Client: The target is an N-acetyltransferase domain-containing protein from Bacillota.

Target sequence: MENERIFLRDSSFDDCGKFAEWETNPFVSTFFTIDDDRDYEEITREFIERSRDETKRQFTVCLKDTGEAIGRIYISNIDSHYDSLDITRIYIAKREYRGKGYGEEALRKIVKWAFEEMNAERVTLDHFTDNIKASSLYDKVGFVREGIMRHGGKKNGEYIDMCLRSMLRQEYFSNK

Starting minibinder: DDDDDDDDMSDEERERRMRIMAILIEEIRELLEEDSGGPIDDDEDEVLENMSYDELQELFQRLLEERRQRR

Here is the predicted structure of the unmutated complex.
Amino acid sequence: MENERIFLRDSSFDDCGKFAEWETNPFVSTFFTIDDDRDYEEITREFIERSRDETKRQFTVCLKDTGEAIGRIYISNIDSHYDSLDITRIYIAKREYRGKGYGEEALRKIVKWAFEEMNAERVTLDHFTDNIKASSLYDKVGFVREGIMRHGGKKNGEYIDMCLRSMLRQEYFSNK
Amino acid sequence: DDDDDDDDMSDEERERRMRIMAILIEEIRELLEEDSGGPIDDDEDEVLENMSYDELQELFQRLLEERRQRR
């Protein structure tokens, strides 16, 4: 049996300070459509609004042995008609935990949640086309490239091409 | 135990908390109006406007949990 090192919990209002600290740091924000001028109030307002929205879920990635919050997963576009959802943001926030497989563990846990608990048919995500680390990770976990969303992202007023990927329910259970 | 952080907060932090409270009040009002099918009355609104930061957070989280359970 693998030694599980992390768990996911629903994010709470108390996490907003952490989210603000992380998402205003270029270490995190560089590879996401997170504008450089975001602040605590904006991030907290978004958290509150997303918490109210039934099409969204917000998770905090925590170390199993200490409970320390080390990352975030934000799910959007939960659609009960098409049985689909989008992994809109997923990151490990702290430099000391990067490069050690925690991001892969977090991704595999949320994919399991999507297919086994939410009974999804289709799970999507996207990333900057030049994000080689993300591309390699998503390939490894089993996401299939669908194409380029031309100007599908925007950051600091500039439009960015995004690579769209997906995983289908049959693919998940065939490769479990 | 009284863990009120107001005495230890900077003016900037206090102002930020006040703005967050306004957001919470607005979102809670909307949740309550969706549940009741109409606007909340003046008495209910006065209760919201007089809640503390911690009370608003707890109410918001409770209302959200109740909505998730209804599904």

Consultant: All structures and effects on binding here are presumably reasonable estimates from a prediction model, not measurements.

Client: What does L24->K, in the binder's second helix, do to the starting template?

Consultant: Predicted binding is reduced. L24 rests against the target's F13 and I48, whereas the lysine candidate cannot be placed reliably. A charge is probably costly between these hydrophobic side chains. The template stays as it is.

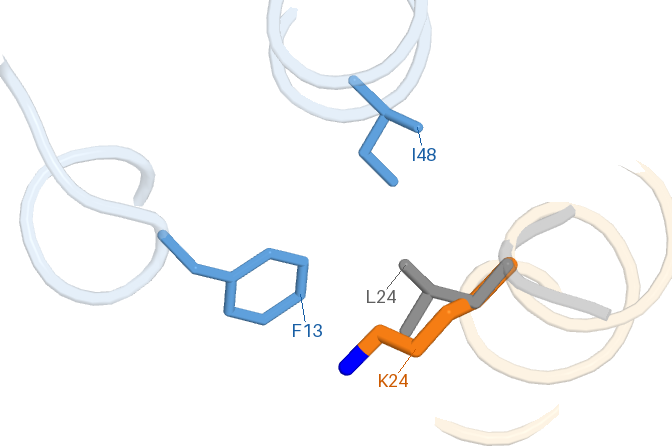
L24->K laid onto the template's pose near target F13 and I48, with the old side chain gray, the new one orange and target residues blue. Dashes in these pictures mark polar contacts in a single prediction; some don't hold up in repeat predictions, and the text doesn't count them.

Client: What about Y53->F, in the fourth helix?

Consultant: Predicted binding is essentially unchanged, so Y53 stays. Its ring lies against target F13, and phenylalanine keeps the ring while dropping the hydroxyl. That suggests the hydroxyl adds little, though this candidate's position is uncertain.

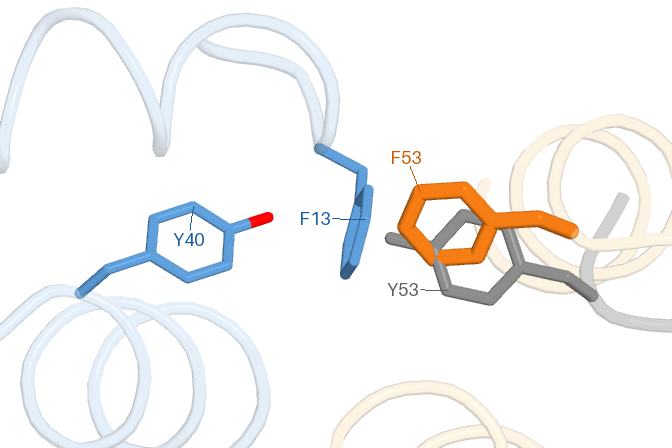
Y53->F with target F13 and Y40.

Client: And R71->Q, at the binder's C-terminus?

Consultant: Predicted affinity is about the same. R71 forms a salt bridge with target E54, and glutamine keeps touching that residue through a hydrogen bond. A neutral polar partner seems to serve equally well at this flexible end. The template keeps arginine.

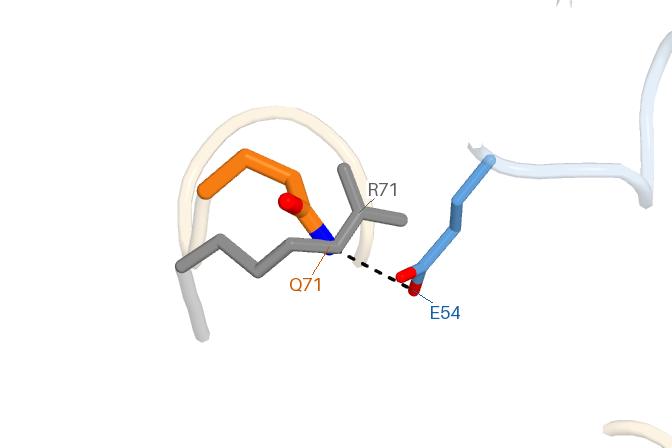
R71->Q beside target E54.

Client: How does R29->K, in the second helix, fare?

Consultant: It leaves predicted binding where it was and is not adopted. R29 has no lasting contact with the target, and lysine preserves its charge, so little change is plausible. The candidate's own placement is unresolved.

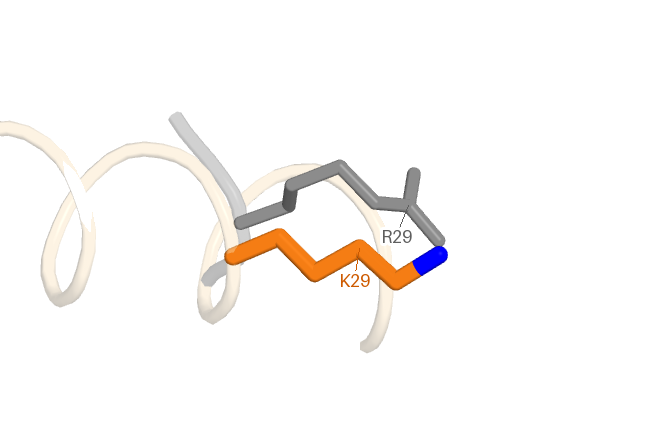
R29->K, with no target residue near enough to show.

Client: What happens with E34->M, further along that helix?

Consultant: There is no real shift in predicted affinity, and E34 remains. The glutamate pairs with target R52, a salt bridge methionine cannot make. That pairing may be dispensable, although the model gives no dependable picture of what methionine does instead.

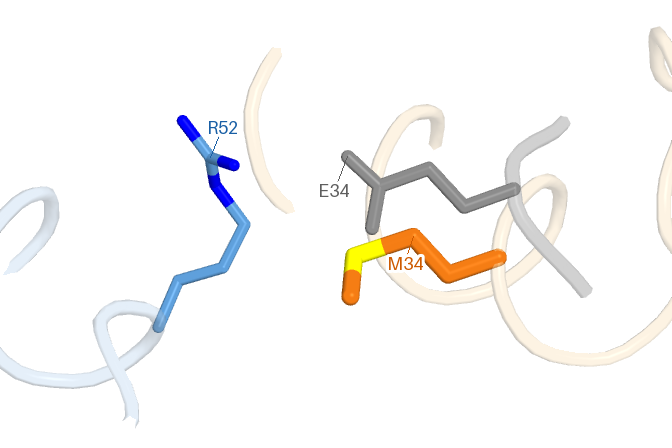
E34->M near target R52.

Client: And D7->A, in the first helix?

Consultant: Predicted binding holds steady. Neither aspartate nor alanine stays in touch with the target. Elsewhere, binder Y53 gains a hydrogen bond to target Y40, with no evident benefit. We continue with the starting template.

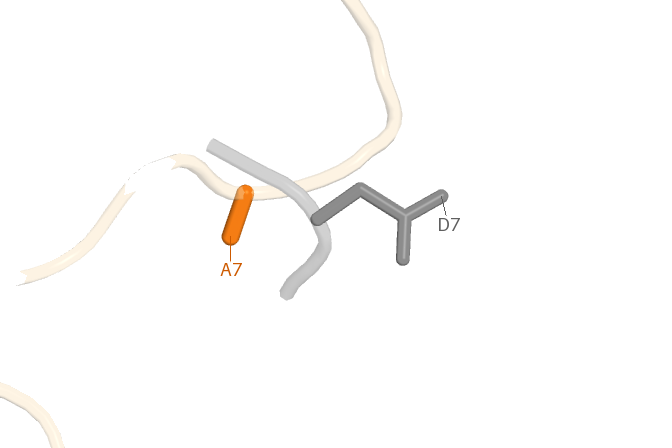
D7->A, with no target residue within drawing distance.

Client: What does L24->F give?

Consultant: About the same predicted affinity, so leucine stays. Unlike lysine, phenylalanine suits the hydrophobic character of target F13 and I48, which may be why it is tolerated. Whether its ring takes over leucine's contacts is unclear, because the binding arrangement is poorly defined.

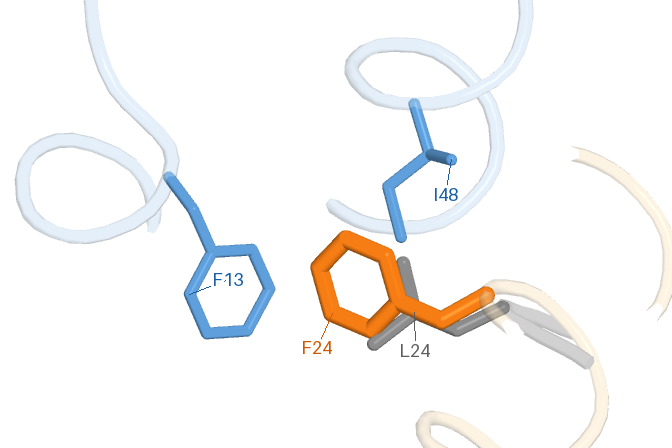
L24->F with target F13 and I48.

Client: How about E30->L, also in the second helix?

Consultant: Predicted binding is improved, and this candidate becomes the template. E30 lies against target R52 and forms a salt bridge with it; leucine keeps the contact without the charge. Arginine has a hydrocarbon stretch beneath its charged tip, which leucine may cover well, while an exposed salt bridge often gains little because it competes with water. The fourth helix also picks up hydrogen bonds to the target's backbone, from binder Q61 to F13 and from binder R67 to R52, so the benefit may be partly indirect.

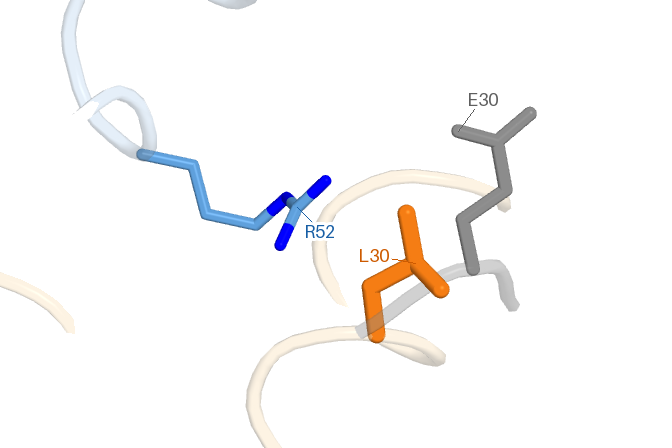
E30->L beside target R52.

Client: With L30 in place, what does F60->L do in the fourth helix?

Consultant: Predicted affinity is lower, so F60 is kept. Its ring sits against target I48 and S51, while the leucine candidate has no well-defined placement. Leucine is hydrophobic too, but smaller and not flat, and probably covers this surface less fully.

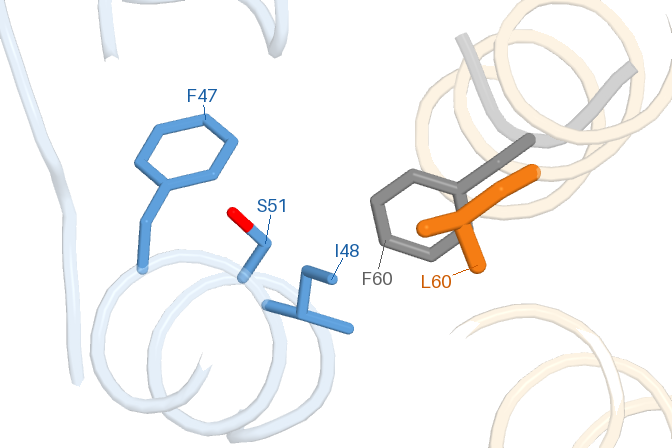
F60->L with target F47, I48 and S51.

Client: And L24->I?

Consultant: That reduces predicted binding, and L24 stays. The contacts with target F13 and I48 can no longer be traced with confidence. Since phenylalanine is tolerated and isoleucine is not, hydrophobicity alone seems insufficient. Isoleucine branches right next to the backbone, which may fit this helical position poorly, whereas leucine and phenylalanine branch further out.

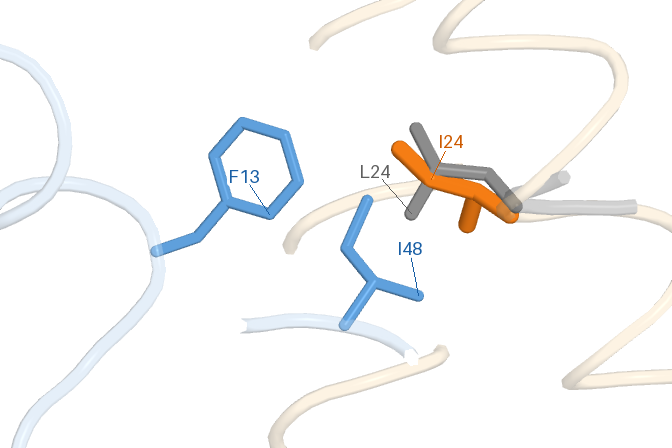
L24->I with target F13 and I48.

Client: What comes of L30->F?

Consultant: Lower predicted affinity, so the template keeps L30. Leucine lies along target R52, but with phenylalanine the complex is uncertain. Aromatic rings can stack on arginine, yet this spot appears to prefer a compact aliphatic side chain to either a rigid ring or the original glutamate.

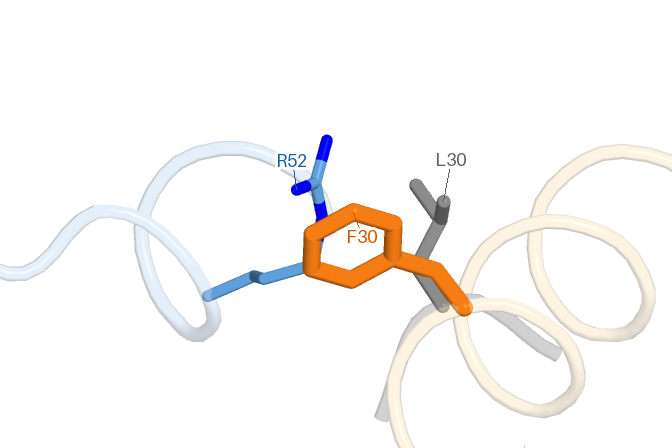
L30->F beside target R52.

Client: What about F60->I?

Consultant: Predicted binding is reduced, and F60 stays. No trustworthy arrangement replaces the ring's contacts with target I48 and S51. Taken with the leucine result, this suggests that the position needs the breadth or flatness of a ring.

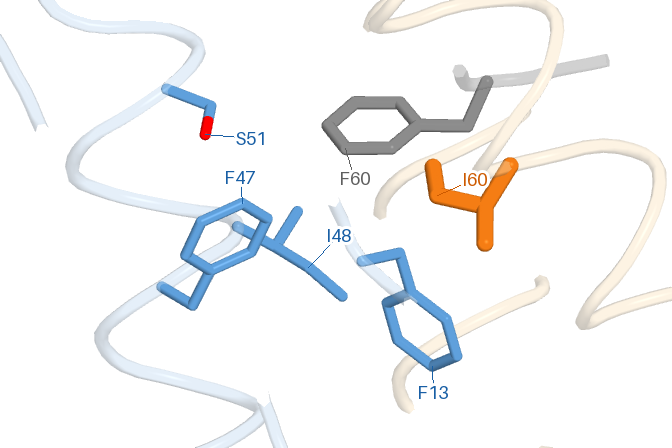
F60->I with target F13, F47, I48 and S51.

Client: How does R67->D, later in the fourth helix, turn out?

Consultant: Predicted affinity is lower, and arginine is retained. R67 touches target R52 and E54, donating a hydrogen bond to the backbone of R52 and forming a salt bridge with E54. The aspartate candidate's pose is unreliable, but a short acidic side chain could supply neither bond and would probably be repelled by E54.

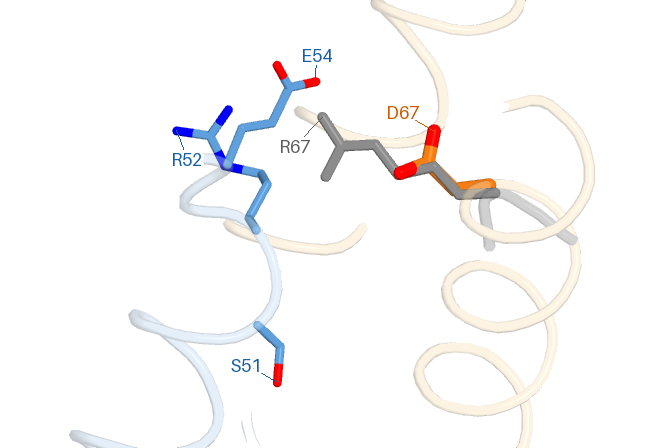
R67->D laid onto the template's pose, with target S51, R52 and E54.

Client: And E27->N, in the second helix?

Consultant: Predicted binding is greatly improved, making this the new template. E27 touches target I48 and forms a salt bridge with R52. Asparagine keeps the I48 contact, settles against R52 and hydrogen-bonds to it. Binder R67 also gains a hydrogen bond to the backbone of target S51. A likely explanation is that a short, neutral amide is cheaper to bury beside I48 than a carboxylate, while still offering R52 a polar partner.

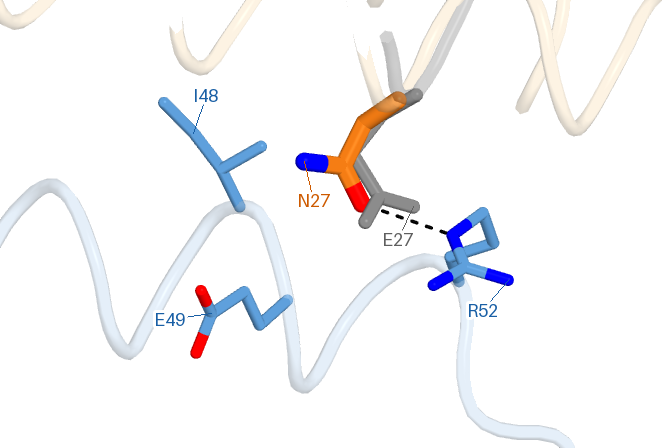
E27->N with target I48, E49 and R52.

Client: With N27 and L30 carried forward, what does L64->V do in the fourth helix?

Consultant: It gives higher predicted affinity, and V64 joins the template. Both leucine and valine touch target S51, so the contacts do not explain the gain. Possibly the smaller side chain lets the helix sit more comfortably.

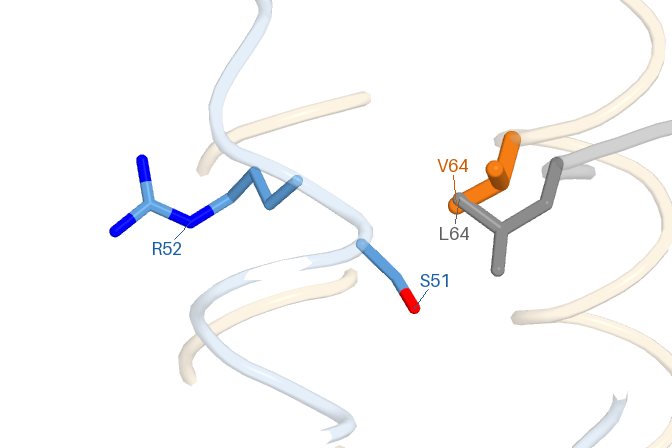
L64->V with target S51 and R52.

Client: What about R16->Q, early in the second helix?

Consultant: Predicted binding is practically unchanged, and R16 stays. Arginine touches target Y40 and E41, while glutamine reaches only E41. Binder Q61 loses its hydrogen bond to the backbone of target F13, but binder E34 is also no longer close to the like-charged target E54. These shifts may offset each other.

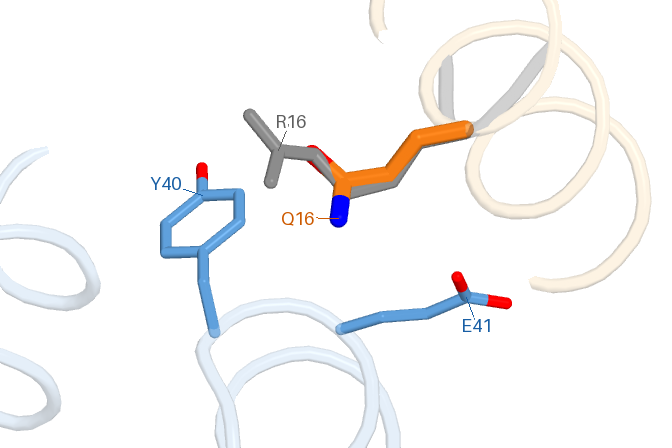
R16->Q with target Y40 and E41.

Client: And Q61->N, in the fourth helix?

Consultant: Predicted affinity is much the same, so the template keeps Q61. Glutamine lies against target S12 and F13 and hydrogen-bonds to the backbone of F13. The shorter asparagine keeps the bond but loses the packing. Binder R16 also leaves target Y40, and binder E65 comes near the like-charged target D10. Either amide seems adequate.

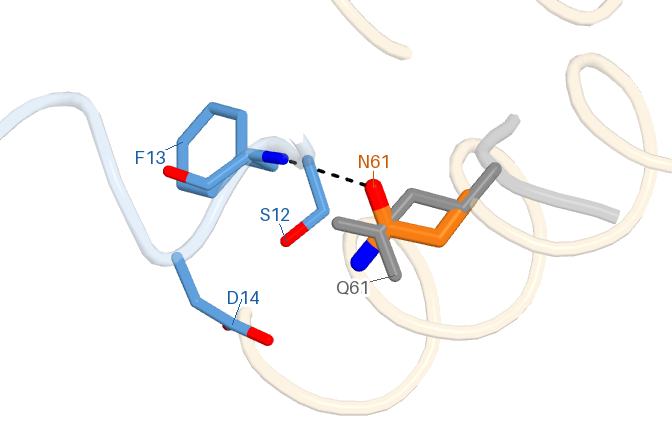
Q61->N with target S12, F13 and D14.

Client: Which design is best overall?

Consultant: The one carrying E27->N + E30->L + L64->V. Its predicted binding is greatly improved over the start, and its interface is modelled with confidence.

Final minibinder: DDDDDDDDMSDEERERRMRIMAILIENIRLLLEEDSGGPIDDDEDEVLENMSYDELQELFQRLVEERRQRR

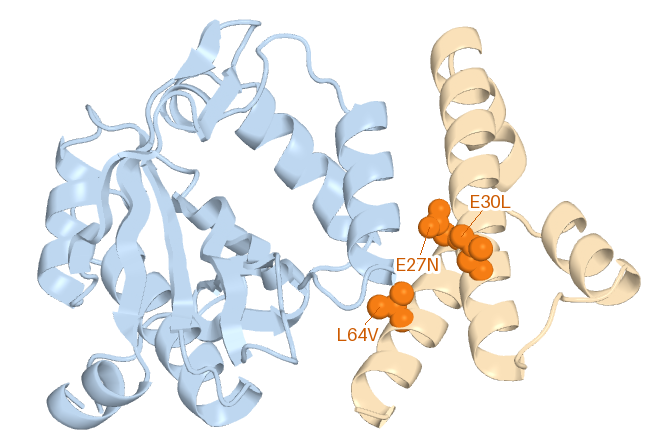
The final complex, with the target pale blue, the binder pale orange and the side chains that differ from the start as orange spheres.

Client: So what does this target want from a binder?

Consultant: The predictions favor a pair of helices that cover target F13 and I48 with well-fitted hydrophobic side chains. On the binder, that means leucine or phenylalanine at 24, phenylalanine at 60, and valine over leucine at 64, against target S51. Binder I20 and I23 extend this patch and R19 pairs with target E41, though no candidate tests them.

Around target R52, the predictions favor neutral partners over the original salt bridges: a short amide at binder position 27 and leucine at 30. They also support keeping binder R67, which reaches the target's backbone and E54. Positions 7, 16, 29, 34, 53, 61 and 71 tolerate the substitutions tried.

The choices to avoid, by these predictions, are lysine or isoleucine at 24, smaller aliphatic residues at 60, phenylalanine at 30 and aspartate at 67.